# Fitting a minibinder to a bacterial four-helix bundle

The chemical problem at this site is a helical surface of mixed character. The target, a bacterial four-helix bundle protein, presents leucine, isoleucine and phenylalanine among small hydroxyl groups and long charged side chains. A binder has to cover the greasy parts while compensating the polar groups for any water it displaces.

Target sequence: MSQANELEDRLIDFAVRIIKLANALPNSPAAKHIARQLLRSGTSPAPNYAEARAAESSADFVHKLKIALKELNETSVWLKMVCRADLMKCKLMEELIDENQQLCRILNSSAKTAKQKLEHRK

Starting design, a 70-residue minibinder: SSAAFWKLFARMQGLVVRILQRDHGGSATDAEPDRYFRKAVEVVLEALENGDPGISPEELERRIEEALRQ

In silico complex, binder last:
Amino acid sequence: MSQANELEDRLIDFAVRIIKLANALPNSPAAKHIARQLLRSGTSPAPNYAEARAAESSADFVHKLKIALKELNETSVWLKMVCRADLMKCKLMEELIDENQQLCRILNSSAKTAKQKLEHRK
Amino acid sequence: SSAAFWKLFARMQGLVVRILQRDHGGSATDAEPDRYFRKAVEVVLEALENGDPGISPEELERRIEEALRQ
Repeated sequence: MSQANELEDRLIDFAVRIIKLANALPNSPAAKHIARQLLRSGTSPAPNYAEARAAESSADFVHKLKIALKELNETSVWLKMVCRADLMKCKLMEELIDENQQLCRILNSSAKTAKQKLEHRK
Repeated sequence: SSAAFWKLFARMQGLVVRILQRDHGGSATDAEPDRYFRKAVEVVLEALENGDPGISPEELERRIEEALRQ
């Protein structure tokens, strides 16, 4: 592993930023709901990617990557709600929303490329 | 063989992220990750075809960087 695998590390760092955000949201019922959803969806991509790294087949690897990607896409929606509902200043949210999008692009591109190359070689 | 490919592939994913961080500040918005992964996957497949599934992370990274310069 590169030694810590920079993609896994980046997903862990993202999860930590999500945890800090969830803990900083207001205590209103709406904010508590969104914080709970963020904690679930935003912290799950890292462990799913770790499971993909242990995969023994193409289908298993791709499946775990798709789960991680699905959770990142969901997290992006919750983050935008935080901004649009004024639960946190949108300026403070910009880097986290952008990082979410970058991780989605990275996971999607790598999964698409792997699928295409393996299908071509068969 | 499938296990060997996915081990190298996951290592490649980490290395591409490292290269993006170094070259573009981590921004995939300014980079074209499809091009990076197309080149990097070719390197992984070539390493396996040449019988080197144990290629070191350092050598794999060097080959990926070389492929991207082309």

All structures and binding outcomes here are computed, and none is an experimental measurement. Each step mutates the working design, meaning the best sequence so far, and is compared with it.

## Step 1: W6L and A10P

All told, the W6L/A10P variant is predicted to bind far more weakly. In binder helix 1, W6 rests against target S57, S58, F61, A114 and L118, and the A10 backbone hydrogen-bonds to target N5. The variant has no reliable pose. Leucine covers less surface and proline disrupts helices, so either mutation could be responsible.

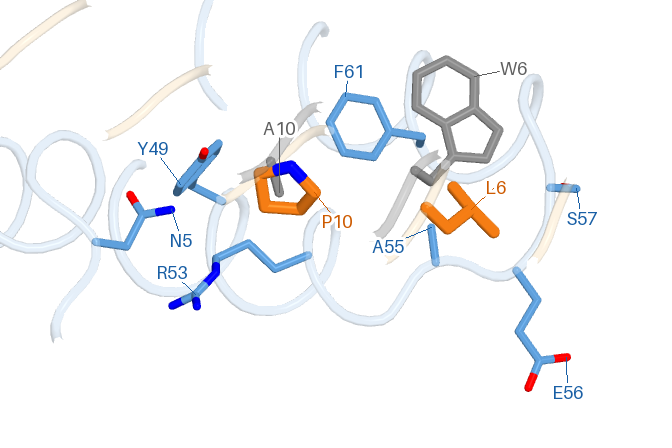
W6L and A10P overlaid on the earlier pose near target N5, Y49, S57 and F61, with old side chains gray, new ones orange and target residues blue. Only one of the repeated predictions is pictured each time, with dashes for its possible hydrogen bonds; the text counts only contacts that most of the models share.

## Step 2: F9Y

The sequence containing F9Y is predicted to bind much more loosely. Binder F9, in helix 1, nestles against target F61, S110 and A114, whereas the tyrosine version cannot be placed with confidence. The only addition is a hydroxyl, which probably lacks either room or a hydrogen-bond partner.

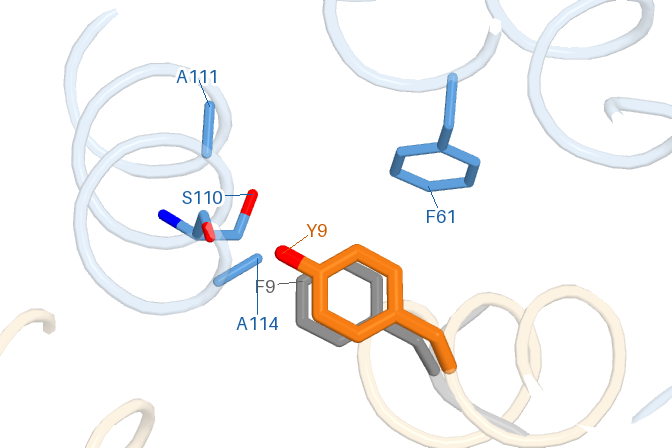
F9Y overlaid on the earlier pose beside target F61, S110, A111 and A114.

## Step 3: R18K

With R18K, the modelled binder badly underperforms the working design. R18 in helix 1 forms a salt bridge with target E6. Lysine still touches E6 but loses the bridge, and binder F9 and Q13 lose some packing too. Charge alone seems insufficient: arginine's reach and forked tip may help seat the helix.

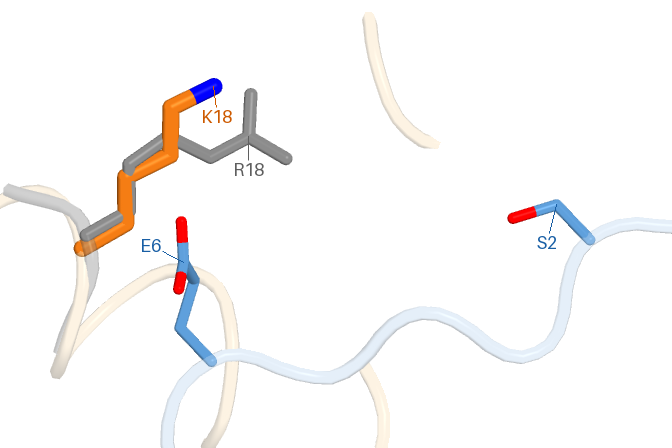
R18K with target S2 and E6.

## Step 4: T29K and R38D

Overall, the T29K/R38D variant is predicted to bind more strongly. Binder loop residue T29 only grazes target D98, Q102 and R105, and K29 holds no lasting contact. In helix 2, R38 just brushes target T113 and K117, while D38 forms a salt bridge with K117. Binder E42 and E49 also gain bridges to target R121, and binder W6 gains packing against target V62.

Replacing a like charge near K117 with an opposite one is a plausible explanation, although neither mutation is tested alone. Both enter the working design.

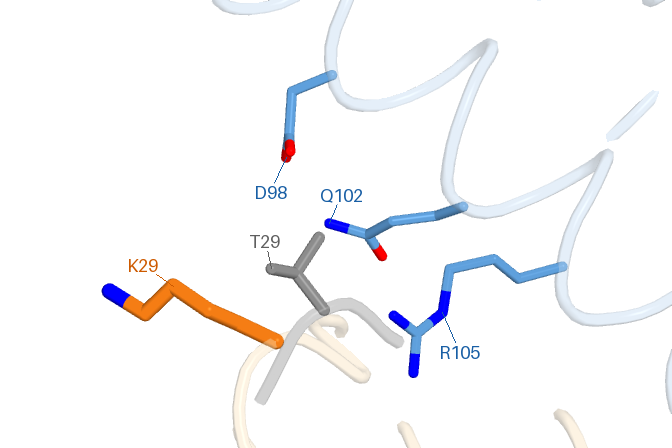
T29K with target D98, Q102 and R105.

## Step 5: G14R

The sequence containing G14R is expected to bind far more loosely. Binder G14, in helix 1, faces target N5, E6 and L7 with minimal contact, and arginine leaves no convincing pose. Glycine's small size may be what lets the two chains approach here.

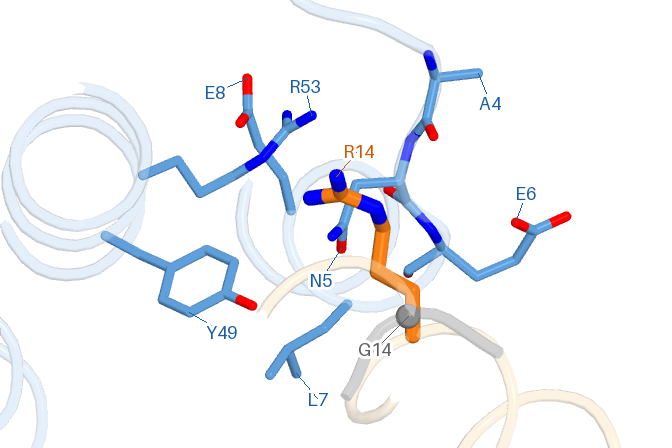
G14R overlaid on the earlier pose near target N5, E6, L7 and Y49.

## Step 6: V17R

With V17R, predicted binding falls far short of the working design. V17 in helix 1 packs against target E6, L7 and I106, and the variant finds no dependable placement. Despite the nearby glutamate, a long charged side chain probably fits poorly against leucine and isoleucine.

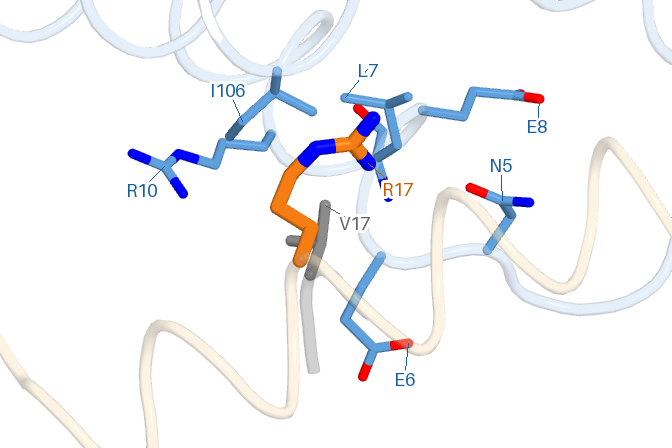
V17R overlaid on the earlier pose among target E6, L7, R10 and I106.

## Step 7: E42Q and L45V

Taken together, E42Q and L45V make predicted binding much weaker. Both helix 2 residues engage target K117 and R121, E42 through salt bridges and L45 through packing. Neutral Q42 keeps no stable contact, and the shorter V45 scarcely reaches K117. The pose shifts, and binder F5, W6 and F9 lose some packing. The effects of lost charge and lost reach cannot be separated here.

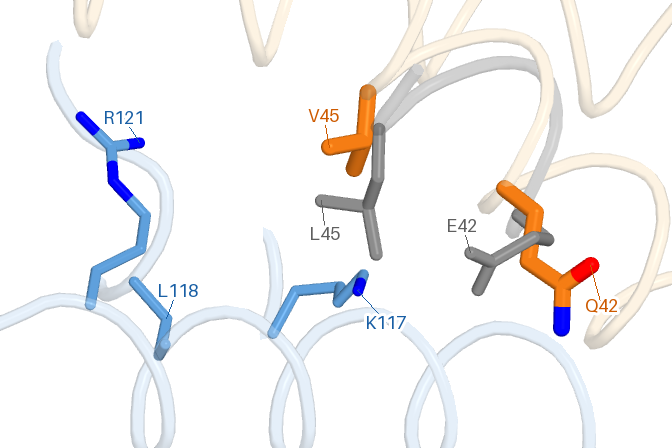
E42Q and L45V with target K117, L118 and R121.

## Step 8: F5Y

The sequence containing F5Y is computed to bind far more loosely. In the working design, F5 lies early in helix 1 against target A114 and L118. With tyrosine, the binding mode becomes uncertain. As at binder position 9, an added hydroxyl may be costly against a nonpolar patch.

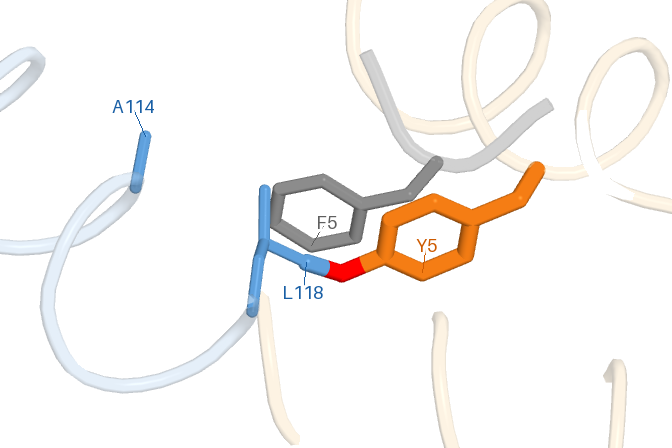
F5Y with target A114 and L118.

## Step 9: F37Q

With F37Q, the binder is predicted to perform far below the working design. The F37 ring in helix 2 spans target I106, S109, S110 and T113, and glutamine yields no trustworthy pose. Those serines and the threonine might suggest a polar partner, but a broad, rigid ring apparently covers them better than a flexible amide.

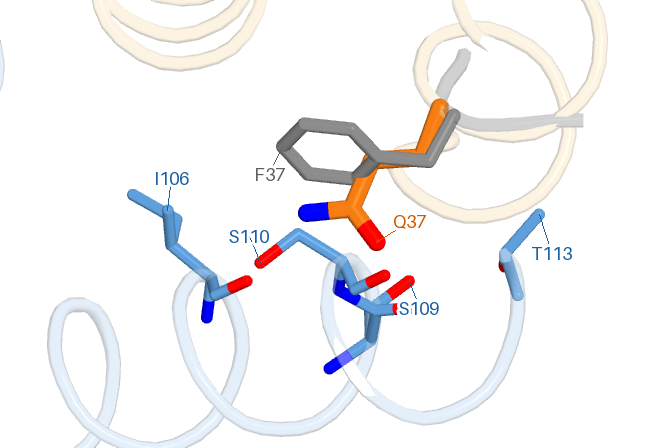
F37Q overlaid on the earlier pose against target I106, S109, S110 and T113.

## Step 10: P57D

All told, the P57D variant is predicted to bind more strongly. P57, in binder helix 3, makes only glancing contact with target Q3, and aspartate has no persistent target partner. The contacts do not explain the gain. P57D joins T29K and R38D in the working design.

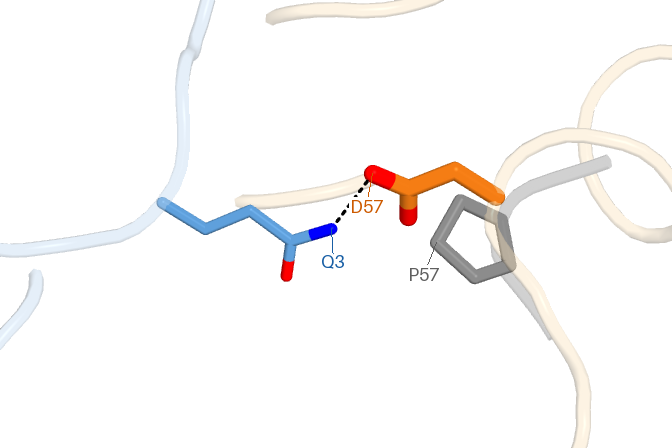
P57D with target Q3.

## Step 11: L20M and E49W

The sequence containing L20M and E49W binds much more loosely in the prediction. L20 in helix 1 leans on target I106, and E49 in helix 2 pairs with target R121. No clear pose emerges for the variant. Methionine changes a packing shape and tryptophan removes a complementary charge, so either or both may matter.

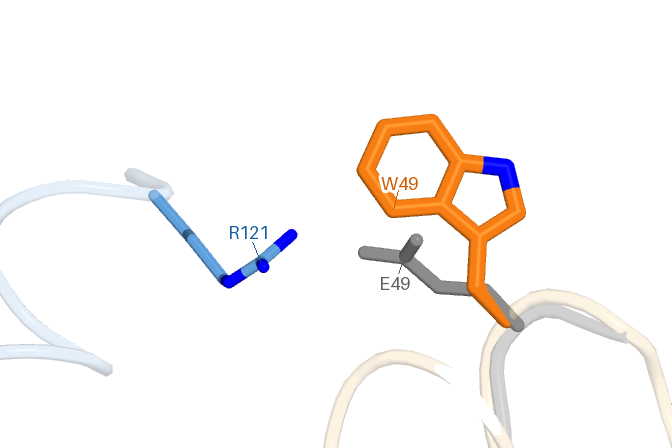
E49W overlaid on the earlier pose beside target R121.

## Step 12: P33V

With P33V, the modelled binder outperforms the working design. P33, near the start of helix 2, packs against target S109 and hydrogen-bonds to it through the backbone. Valine only skims target R105, I106 and S109, but its neighbours gain: binder D30 now packs and forms a salt bridge with R105, and the binder A28 backbone hydrogen-bonds to target Q102.

In exchange, binder F5 loses its packing with target A114, W6 its hydrogen bond to target S58, and D34 its backbone bond to S109. Removing proline may let the loop and helix start settle more favorably. P33V is carried forward.

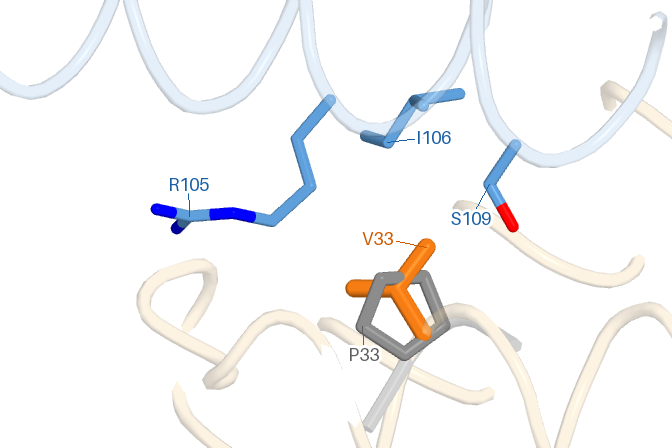
P33V with target R105, I106 and S109.

## Step 13: S1N and L45R

On balance, the S1N/L45R variant is predicted to bind more weakly. The binder's terminal S1 hardly meets target S58 and L118, and N1 makes no consistent contact. In helix 2, R45 keeps leucine's packing against target K117 but not R121. Salt bridges from binder D38 to K117, and from E42 and E49 to R121, disappear. An extra positive charge plausibly disturbs this network, though S1N may contribute.

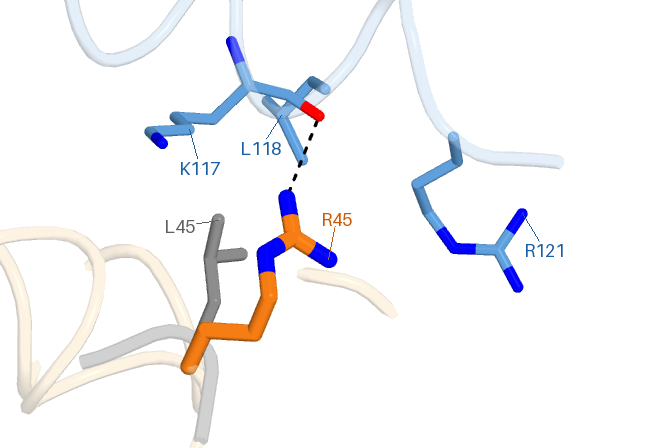
L45R with target K117, L118 and R121.

## Step 14: V17K

The sequence containing V17K is predicted to bind far more loosely. Valine's fit against target E6, L7 and I106 gives way to an unresolved pose. Lysine and arginine fare alike here, which supports a preference for something compact and nonpolar without separating size from charge.

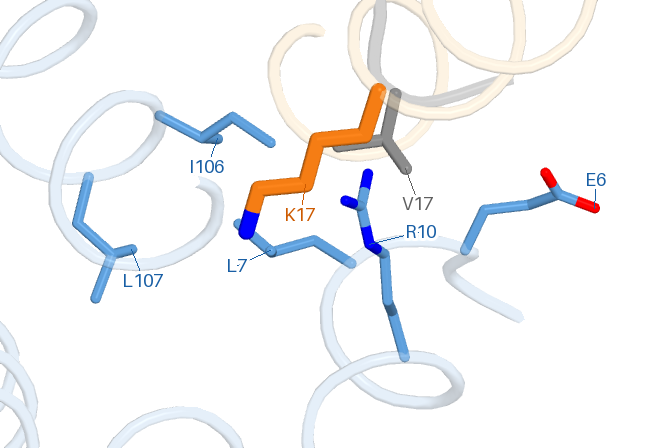
V17K overlaid on the earlier pose among target E6, L7, R10 and I106.

## Step 15: G14R and G26N

With G14R and G26N, the binder is expected to trail the working design by a wide margin. Binder G14 sits lightly against target N5, E6 and L7, while the loop backbone at G26 hydrogen-bonds to target R10. The variant has no credible placement. G14R was already damaging alone, so this says little about G26N.

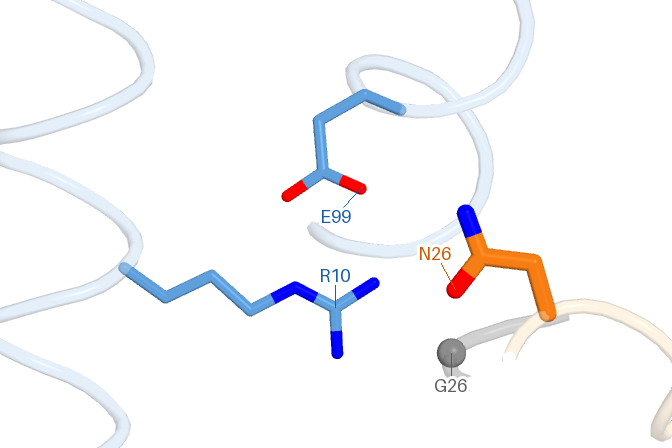
G26N overlaid on the earlier pose near target R10 and E99.

## Step 16: V41Q

All told, the V41Q variant is computed to bind far more weakly. V41 in helix 2 tucks against target T113 and K117, and glutamine leaves the pose in doubt. Valine probably meets the hydrocarbon portions of those polar residues, where a longer side chain ending in an amide would fit poorly.

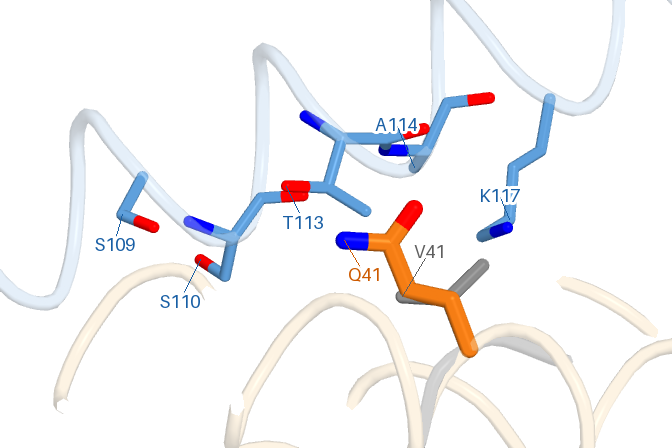
V41Q overlaid on the earlier pose near target T113, A114 and K117.

## The resulting design

The best design carries T29K, P33V, R38D and P57D. It is predicted to bind far better than the start, with a confidently modelled interface.

Final sequence: SSAAFWKLFARMQGLVVRILQRDHGGSAKDAEVDRYFDKAVEVVLEALENGDPGISDEELERRIEEALRQ

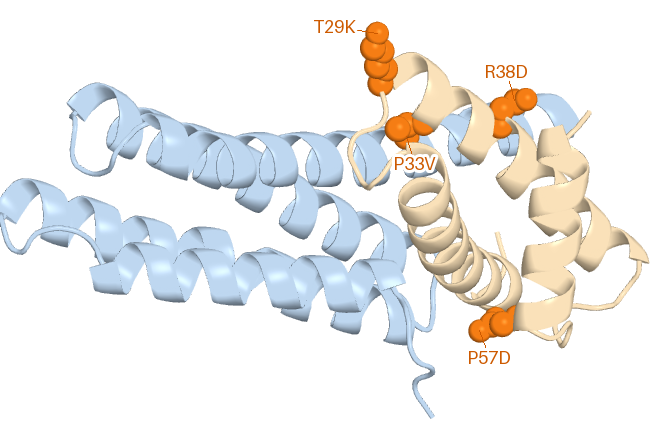
The final complex, with the target pale blue, the binder pale orange and side chains that differ from the start as orange spheres.

## What this target wants from a binder

The predictions favor a nonpolar core spread over two binder helices. Phenylalanines at positions 5, 9 and 37 cover the target stretch from I106 to L118, with F9 and W6 also meeting target F61. Compact valines suit positions 17 and 41. Binder Q13 supplies hydrogen bonds to target Y49 and S110, although no step tests it.

Around that core, the predictions favor complementary charge. Binder R18 pairs with target E6, D30 with target R105, and the acidic row of D38, E42 and E49 with target K117 and R121, where binder L45 adds packing. Support for that row comes from paired mutations, so individual contributions remain uncertain. At binder position 33, valine is preferred to proline.

The predictions argue against tyrosine at binder positions 5 and 9, arginine at 14, long positive side chains at 17, lysine at 18 and glutamine at 37 or 41. More tentatively, they disfavor proline within helix 1 and positive charge facing target K117 and R121.